# Fitting a minibinder to a hydrophobic patch ringed by arginines

How do you cover an oily surface while satisfying the positive charges around it? That is the problem posed by this site on an alpha-L-rhamnosidase C-terminal domain-containing protein from Streptosporangiaceae, where a largely hydrophobic helical stretch meets loops bearing tryptophans and arginines.

Target sequence: MRLASGADPIPSRVTADALAAFTLRLPGSIIATPTDVAAASGARSGGEPQRHRFTTETLTIDVELTHTNGRLEVAGHLTPTPTPDSWIEIRTPHVSKIRVPSPDGHFAATGLPPGWLSLVYHHPENPPIATRWLRARP

Starting binder, with 85 residues and three helices: MSEEKEKKARKLFKKEKKEYEKKLIKVYKELGIELTPKQLKQEIDEFEDLFLMAYDSSGGEYKIENFVDNIVKEFKKLLKKELKQ

Co-folded model of the target and the binder:
């Protein structure tokens, strides 16, 4: 039994992802906010890739999320085309992957744990641009 | 957690948001962490996402009110640990 267990009815396994993600906070980052690209008309059920667009005044991040063999796959694009010294961090609460975008602004990662995801765009001498956490759904 | 369950959880969290904000401000004040109003809003918005991560992991089996108190308590512990480093 953990030292603090007598006061809290919520088991530690329930909060583990949230606490891990809390440690990944980036004070001073610029938040890229979602825009409604998936709101095209028509009823759709599961089975299609999950798509998101995040924007700031200077950057648009487009992502497509899919699952293969229970693992999360991310395909993304940065607009405008990033400088060569920029990179993207693809974060889950416990695993992160770093990618240098292609000259066309594309990036991708496979084999990520399922669950929650955040993207962070890094460039020298500018604050990082981060998305909020989003739930990747199979 | 399904998209529908996530929407429901966010709606429930909205009912608790004022208390959550108040408790978080108190924690930052107690720990001497000064934030601008913009920084504070950003932290509160991110904490909502983290709250949902935990609620997702719970399968929605806990009362939302108890969950807010628990999460804020755990965040305080982590902030204290970071300040000692």
């Amino acid at each position: 039994m953990r030292l603090a267990s007598g006061a809290d009815p919520i088991p530690s396994r329930v909060t583990a992802d949230a606490l891990a993600a809390f440690t990944l906070r980036l004070p001073g980052s610029i938040i890229a906010t979602p825009t409604d690209v998936a709101a095209a008309s028509g009823a759709r059920s599961g089975g299609e890739p999950q798509r998101h667009r995040f924007t700031t005044e200077t950057l648009t991040i487009d992502v497509e999320l899919t699952h293969t063999n229970g693992r999360l796959e991310v395909a993304g694009h940065l607009t405008p085309t990033p400088t060569p010294d920029s990179w993207i961090e693809i974060r889950t609460p416990h695993v992160s992957k770093i990618r240098v975008p292609s000259p066309d602004g594309h990036f991708a990662a496979t084999g990520l744990p399922p669950g929650w995801l955040s993207l962070v765009y890094h460039h020298p001498e500018n604050p990082p641009i981060a998305t909020r956490w989003l739930r990747a759904r199979p | 957690m399904s998209e529908e369950k996530e929407k429901k959880a966010r709606k429930l969290f909205k009912k608790e948001k004022k208390e959550y904000e108040k408790k978080l401000i108190k924690v930052y004040k107690e720990l001497g962490i000064e934030l601008t109003p913009k920084q504070l809003k950003q932290e509160i918005d991110e904490f909502e996402d983290l709250f949902l991560m935990a609620y997702d992991s719970s399968g929605g089996e806990y009362k939302i009110e108890n969950f807010v108190d628990n999460i804020v308590k755990e965040f305080k512990k982590l902030l204290k640990k970071e300040l000692k480093q």

All structures and effects here come from computation, not experiment. Each mutant is compared with the template, the best design so far, and its edits carry forward only if it is superior.

## 1. p.Ser2Gln and p.Glu46Trp

Predicted binding is weaker. Gln2 reaches target Arg137, and Trp46 on helix 2 lies against target Phe22 and Arg25. These gains may be outweighed as binder Ala54 and Phe67 lose their contacts.

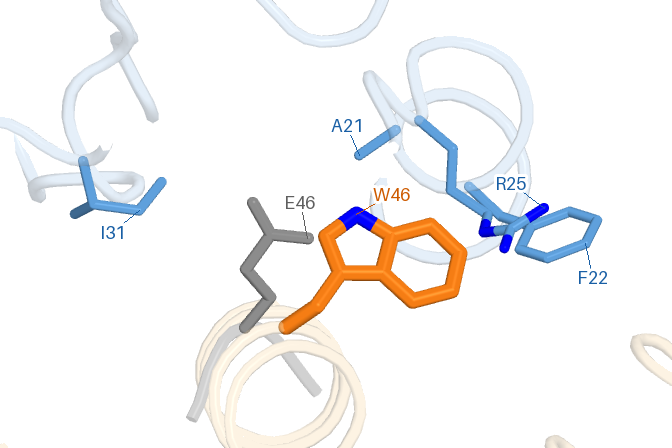
The p.Glu46Trp edit near target Phe22 and Arg25, with the old side chain gray, the new one orange and target residues blue. Dashes in these pictures mark polar contacts in a single prediction; the text goes by what most predictions agree on, which may be fewer bonds.

## 2. p.Met53Phe

Predicted affinity falls sharply. Met53, on helix 2, nestles among target Asp17, Ala18, Ala21, Pro93, Trp116 and Trp133. With phenylalanine the binder cannot be placed reliably, suggesting that a rigid ring fits this pocket poorly.

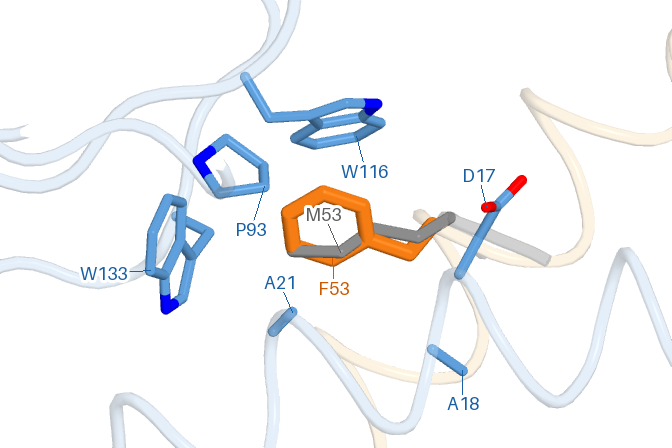
The p.Met53Phe edit amid target Ala18, Pro93, Trp116 and Trp133.

## 3. p.Asp45Asn and p.Glu46Phe

The modelled interaction is about as strong as before. Asn45 adds a hydrogen bond to target Arg132, while Phe46 covers target Phe22 and Arg25. Binder Ala54 and Phe67 again lose contact, perhaps cancelling the benefit.

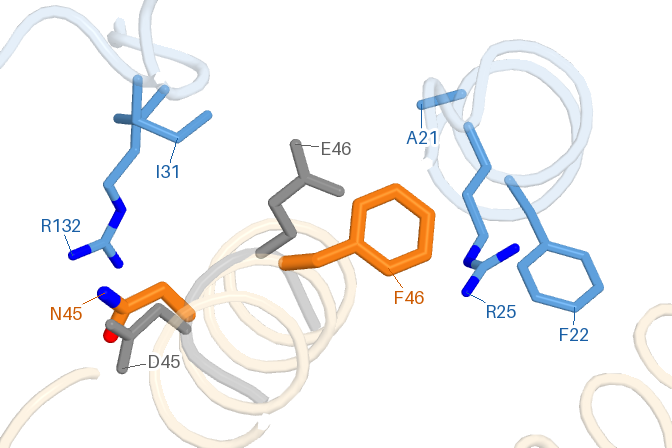
The p.Asp45Asn and p.Glu46Phe edits with target Phe22, Arg25 and Arg132.

## 4. p.Phe67Asn

This edit is predicted to diminish binding. Phe67 on helix 3 rests against target Ile10 and Val14; asparagine holds neither, and the binder shifts. A small polar group seems a poor partner for these hydrocarbons.

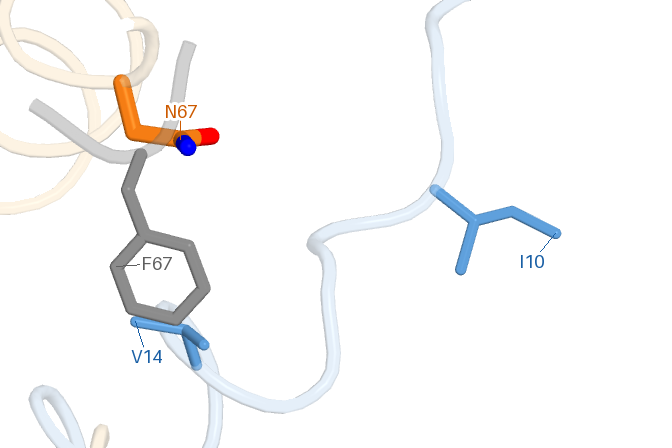
The p.Phe67Asn edit beside target Ile10 and Val14.

## 5. p.Glu48Lys

The mutant is far inferior by the score. Both side chains only graze target Arg132 from helix 2, so direct contact explains little. Reversing the charge near an arginine plausibly turns attraction into repulsion.

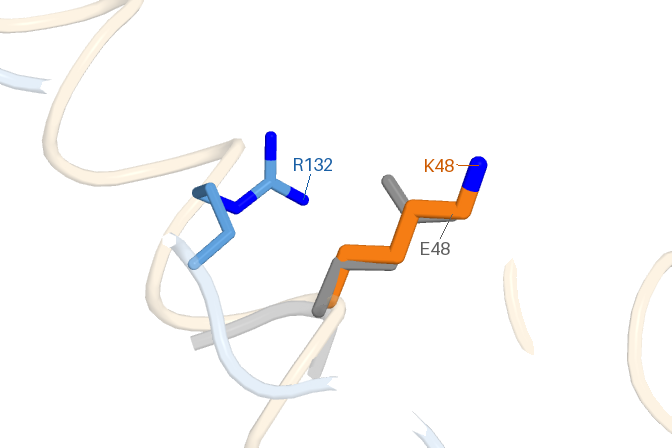
The p.Glu48Lys edit near target Arg132.

## 6. p.Asp45Glu and p.Phe75Leu

Predicted affinity rises, and both edits enter the template. The longer Glu45 keeps a backbone hydrogen bond with target Arg132 and now also leans against it. On helix 3, Leu75 retains target Phe22 but gives up Leu19. Elsewhere, binder Met1 gains contact with target Trp116. Neither edit can be credited alone.

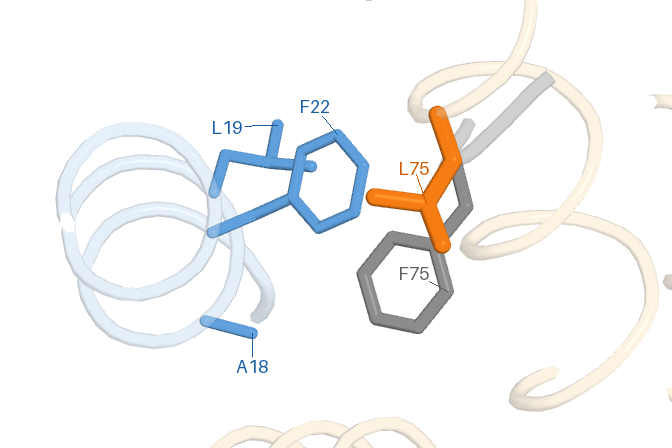
The p.Phe75Leu edit with target Ala18, Leu19 and Phe22.

## 7. p.Ile71Leu

Predicted binding is essentially unchanged. Ile71 on helix 3 contacts target Thr15, whereas leucine just brushes Ala18 and Leu19. Binder Phe67 regains target Val14 as binder Asn66 loses target Ile10, apparently an even trade.

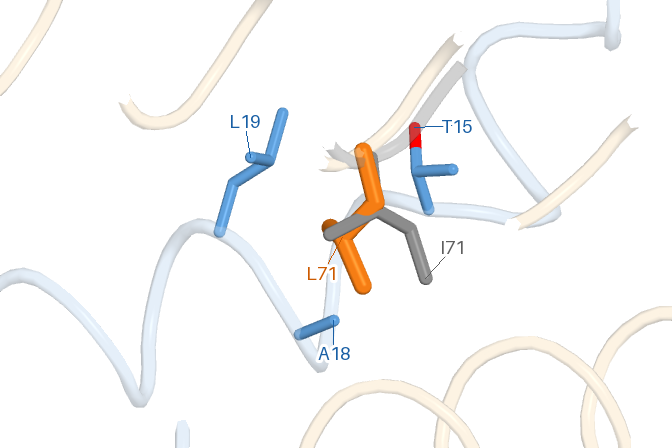
The p.Ile71Leu edit near target Thr15, Ala18 and Leu19.

## 8. p.Tyr28Arg and p.Glu48Tyr

The modelled interaction gets much weaker. In this template Glu48 forms a salt bridge with target Arg132, which neutral tyrosine cannot replace. Position 28 on helix 1 makes no lasting target contact either way, though it could matter indirectly.

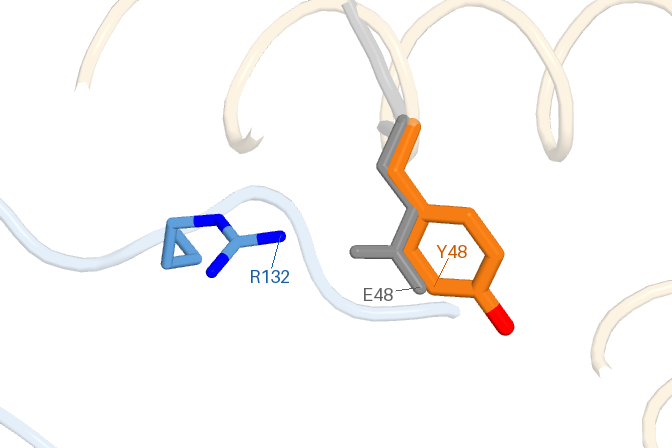
The p.Glu48Tyr edit beside target Arg132.

## 9. p.Ser57Glu

Predicted affinity falls steeply. Little Ser57 on helix 2 sits against target Val14. Glutamate makes new hydrogen bonds, including one to target Thr15, but brings its negative charge close to Asp17. Repulsion and bulk may explain why the binder moves and its Tyr62 leaves target Ile10 and Pro11.

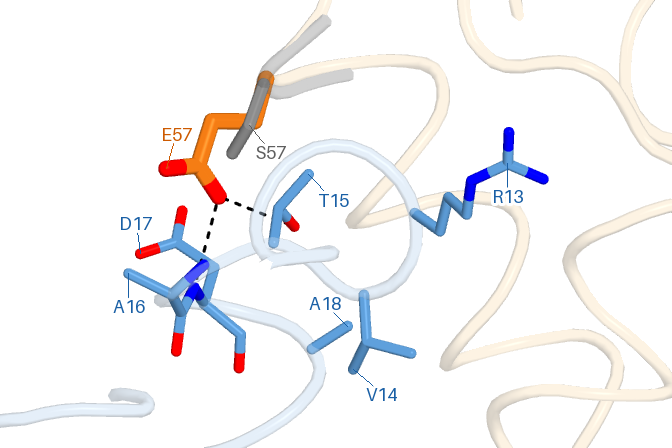
The p.Ser57Glu edit with target Val14, Thr15 and Asp17.

## 10. p.Asp49Gln and p.Tyr62Phe

By the score, this pair is inferior. Gln49 on helix 2 keeps the hydrogen bond to the backbone of target Trp133 but loses the salt bridge to Arg132. In the binder's loop, Phe62 lacks tyrosine's contacts with target Pro9, Ile10, Pro11 and Val14. The binder shifts, and either loss could be responsible.

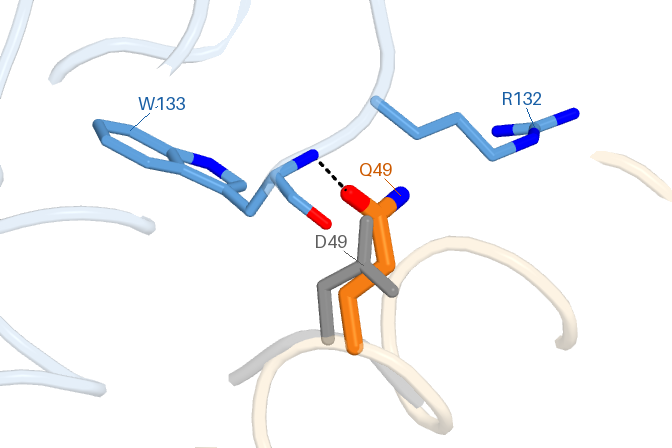
The p.Asp49Gln edit beside target Arg132 and Trp133.

## 11. p.Glu46Leu

Predicted affinity holds roughly steady. Leucine lies against target Phe22 and Arg25 just as glutamate does, suggesting that a charge is dispensable here.

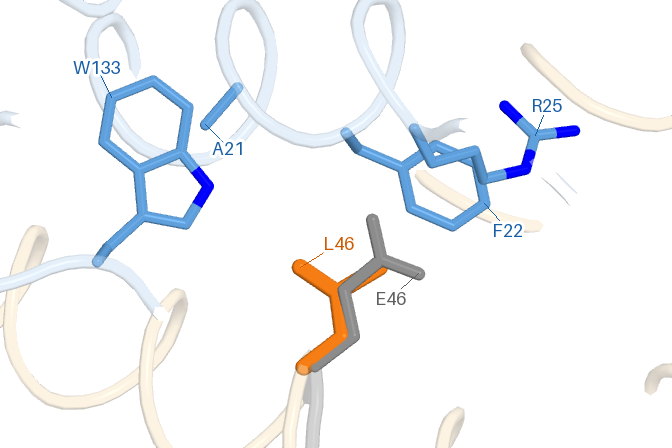
The p.Glu46Leu edit near target Phe22 and Arg25.

## 12. p.Glu45Gln and p.Met53Leu

Predicted binding is far weaker. Gln45 loses the backbone hydrogen bond with target Arg132, and the binder changes position. Leu53 no longer reaches target Ala21, Pro93 or Trp133. Branched leucine probably fills the pocket less well than slender methionine, although the two edits cannot be separated.

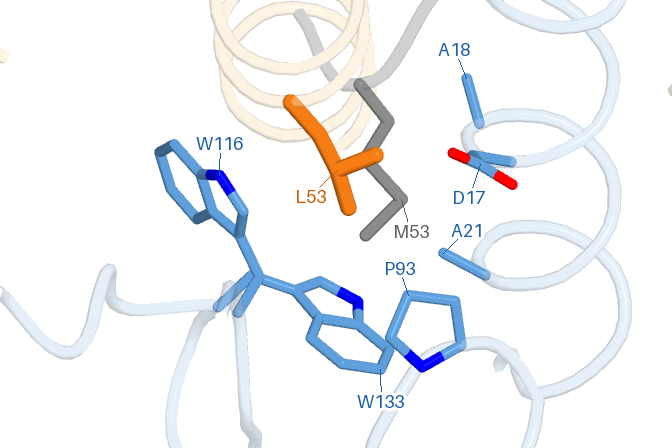
The p.Met53Leu edit amid target Ala21, Pro93, Trp116 and Trp133.

## 13. p.Met1Glu and p.Ala54Leu

Together these edits are predicted to diminish binding greatly. In the template, Met1 contacts target Trp116 and Arg137, while Ala54 on helix 2 skims target Val14. The mutant yields no trustworthy arrangement, so crowding by leucine and the loss of methionine's packing remain guesses.

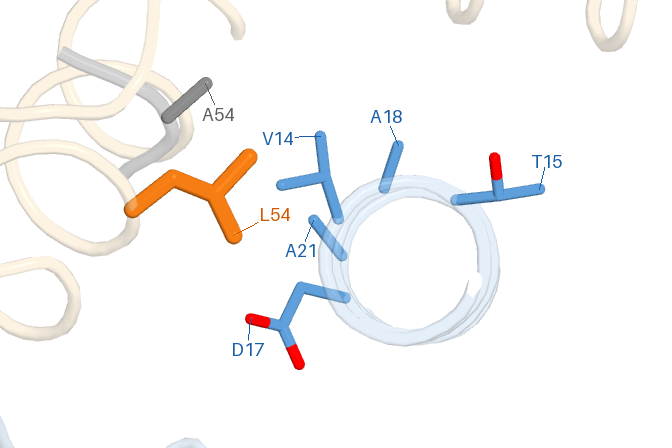
The p.Ala54Leu edit with target Val14, Thr15 and Ala18.

## 14. p.Asp56Tyr and p.Asn66Arg

This mutant is markedly inferior by the score. Tyr56 on helix 2 still touches target Trp116 and Arg135, but without aspartate's hydrogen bond to the first or salt bridge to the second. Packing alone seems a poor substitute, though Arg66 on helix 3 also loses contact with target Ile10.

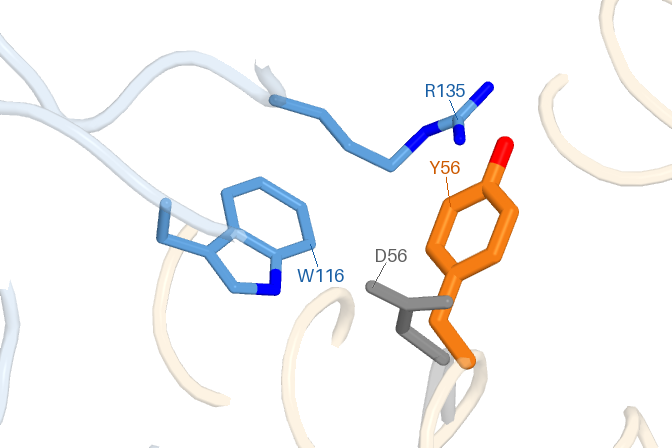
The p.Asp56Tyr edit beside target Trp116 and Arg135.

## 15. p.Glu82Trp

The modelled interaction gets weaker. Glu82, late in helix 3, forms a salt bridge with target Arg25, whereas tryptophan finds no stable partner. Binder Glu43 and Glu46 pair with that arginine instead, apparently without making up the loss.

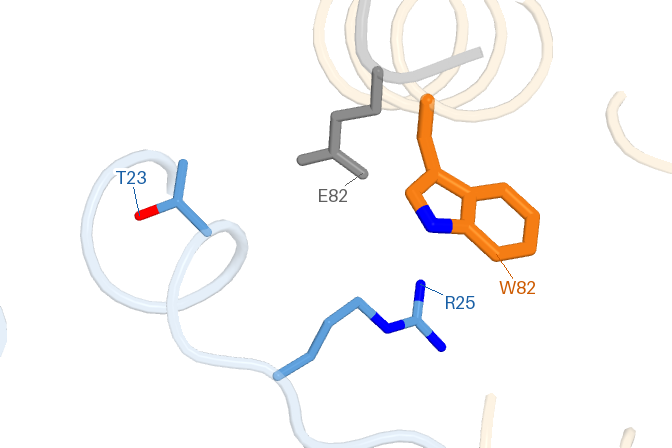
The p.Glu82Trp edit near target Thr23 and Arg25.

## 16. p.Phe67Leu

This edit is predicted to boost binding, and it joins the template. Phe67 has only a glancing touch on target Ile10 and Val14 by this stage. Leucine settles against Ile10 while binder Asn66 loosens from it, so a compact hydrophobic group may fit better.

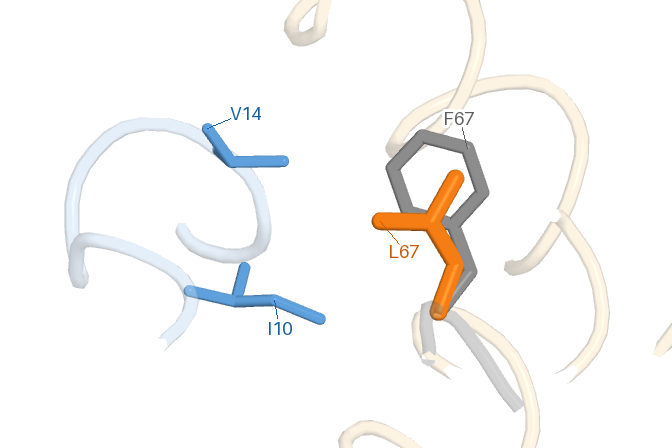
The p.Phe67Leu edit with target Ile10 and Val14.

## 17. p.Asn66Phe and p.Leu79Tyr

The mutant is about level by the score, so the template stays. On helix 3, Phe66 makes firmer contact with target Ile10, and Tyr79 keeps target Phe22 while adding Arg25. Binder Glu46 loses that arginine, which may offset the gains.

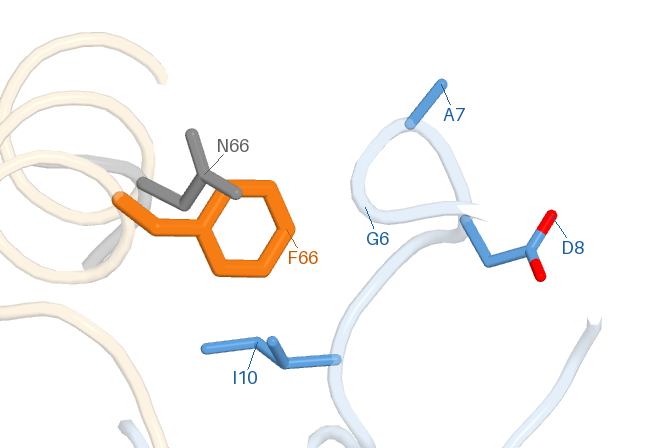
The p.Asn66Phe edit near target Ala7 and Ile10.

## What this target wants

The best design carries p.Asp45Glu, p.Phe67Leu and p.Phe75Leu. Its interface is modelled with confidence, and its predicted binding is far stronger than that of the starting binder.

Final sequence: MSEEKEKKARKLFKKEKKEYEKKLIKVYKELGIELTPKQLKQEIEEFEDLFLMAYDSSGGEYKIENLVDNIVKELKKLLKKELKQ

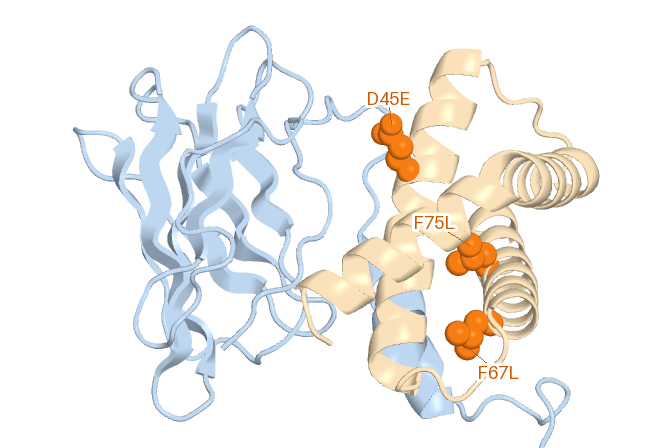
The final complex, with the target pale blue, the binder pale orange and side chains that differ from the start as orange spheres.

The predictions favor a hydrophobic center where fit matters more than bulk. On binder helix 2, flexible Met53 occupies the pocket by target Trp116 and Trp133, with Leu50 alongside. On helix 3, leucines at 75, 78 and 79 gather around target Phe22, while binder Leu67 and Tyr62 cover target Ile10.

Around that center, they favor acidic side chains facing the target's arginines: Glu45, Glu48 and Asp49 toward Arg132, Asp56 toward Arg135, and Glu82 toward Arg25. Binder position 57, and possibly 54, is best kept small, whereas 46 and 71 accept leucine. The evidence for 45, 49, 54, 56, 62 and 75 comes from paired edits and is less certain, and positions 50 and 78 are untested.

The predictions argue against a ring at binder position 53, a positive charge at 48, a small polar residue at 67, or an acid at 57 beside target Asp17. They also give no reason to add aromatic bulk just to make more contacts, least of all at the cost of a salt bridge.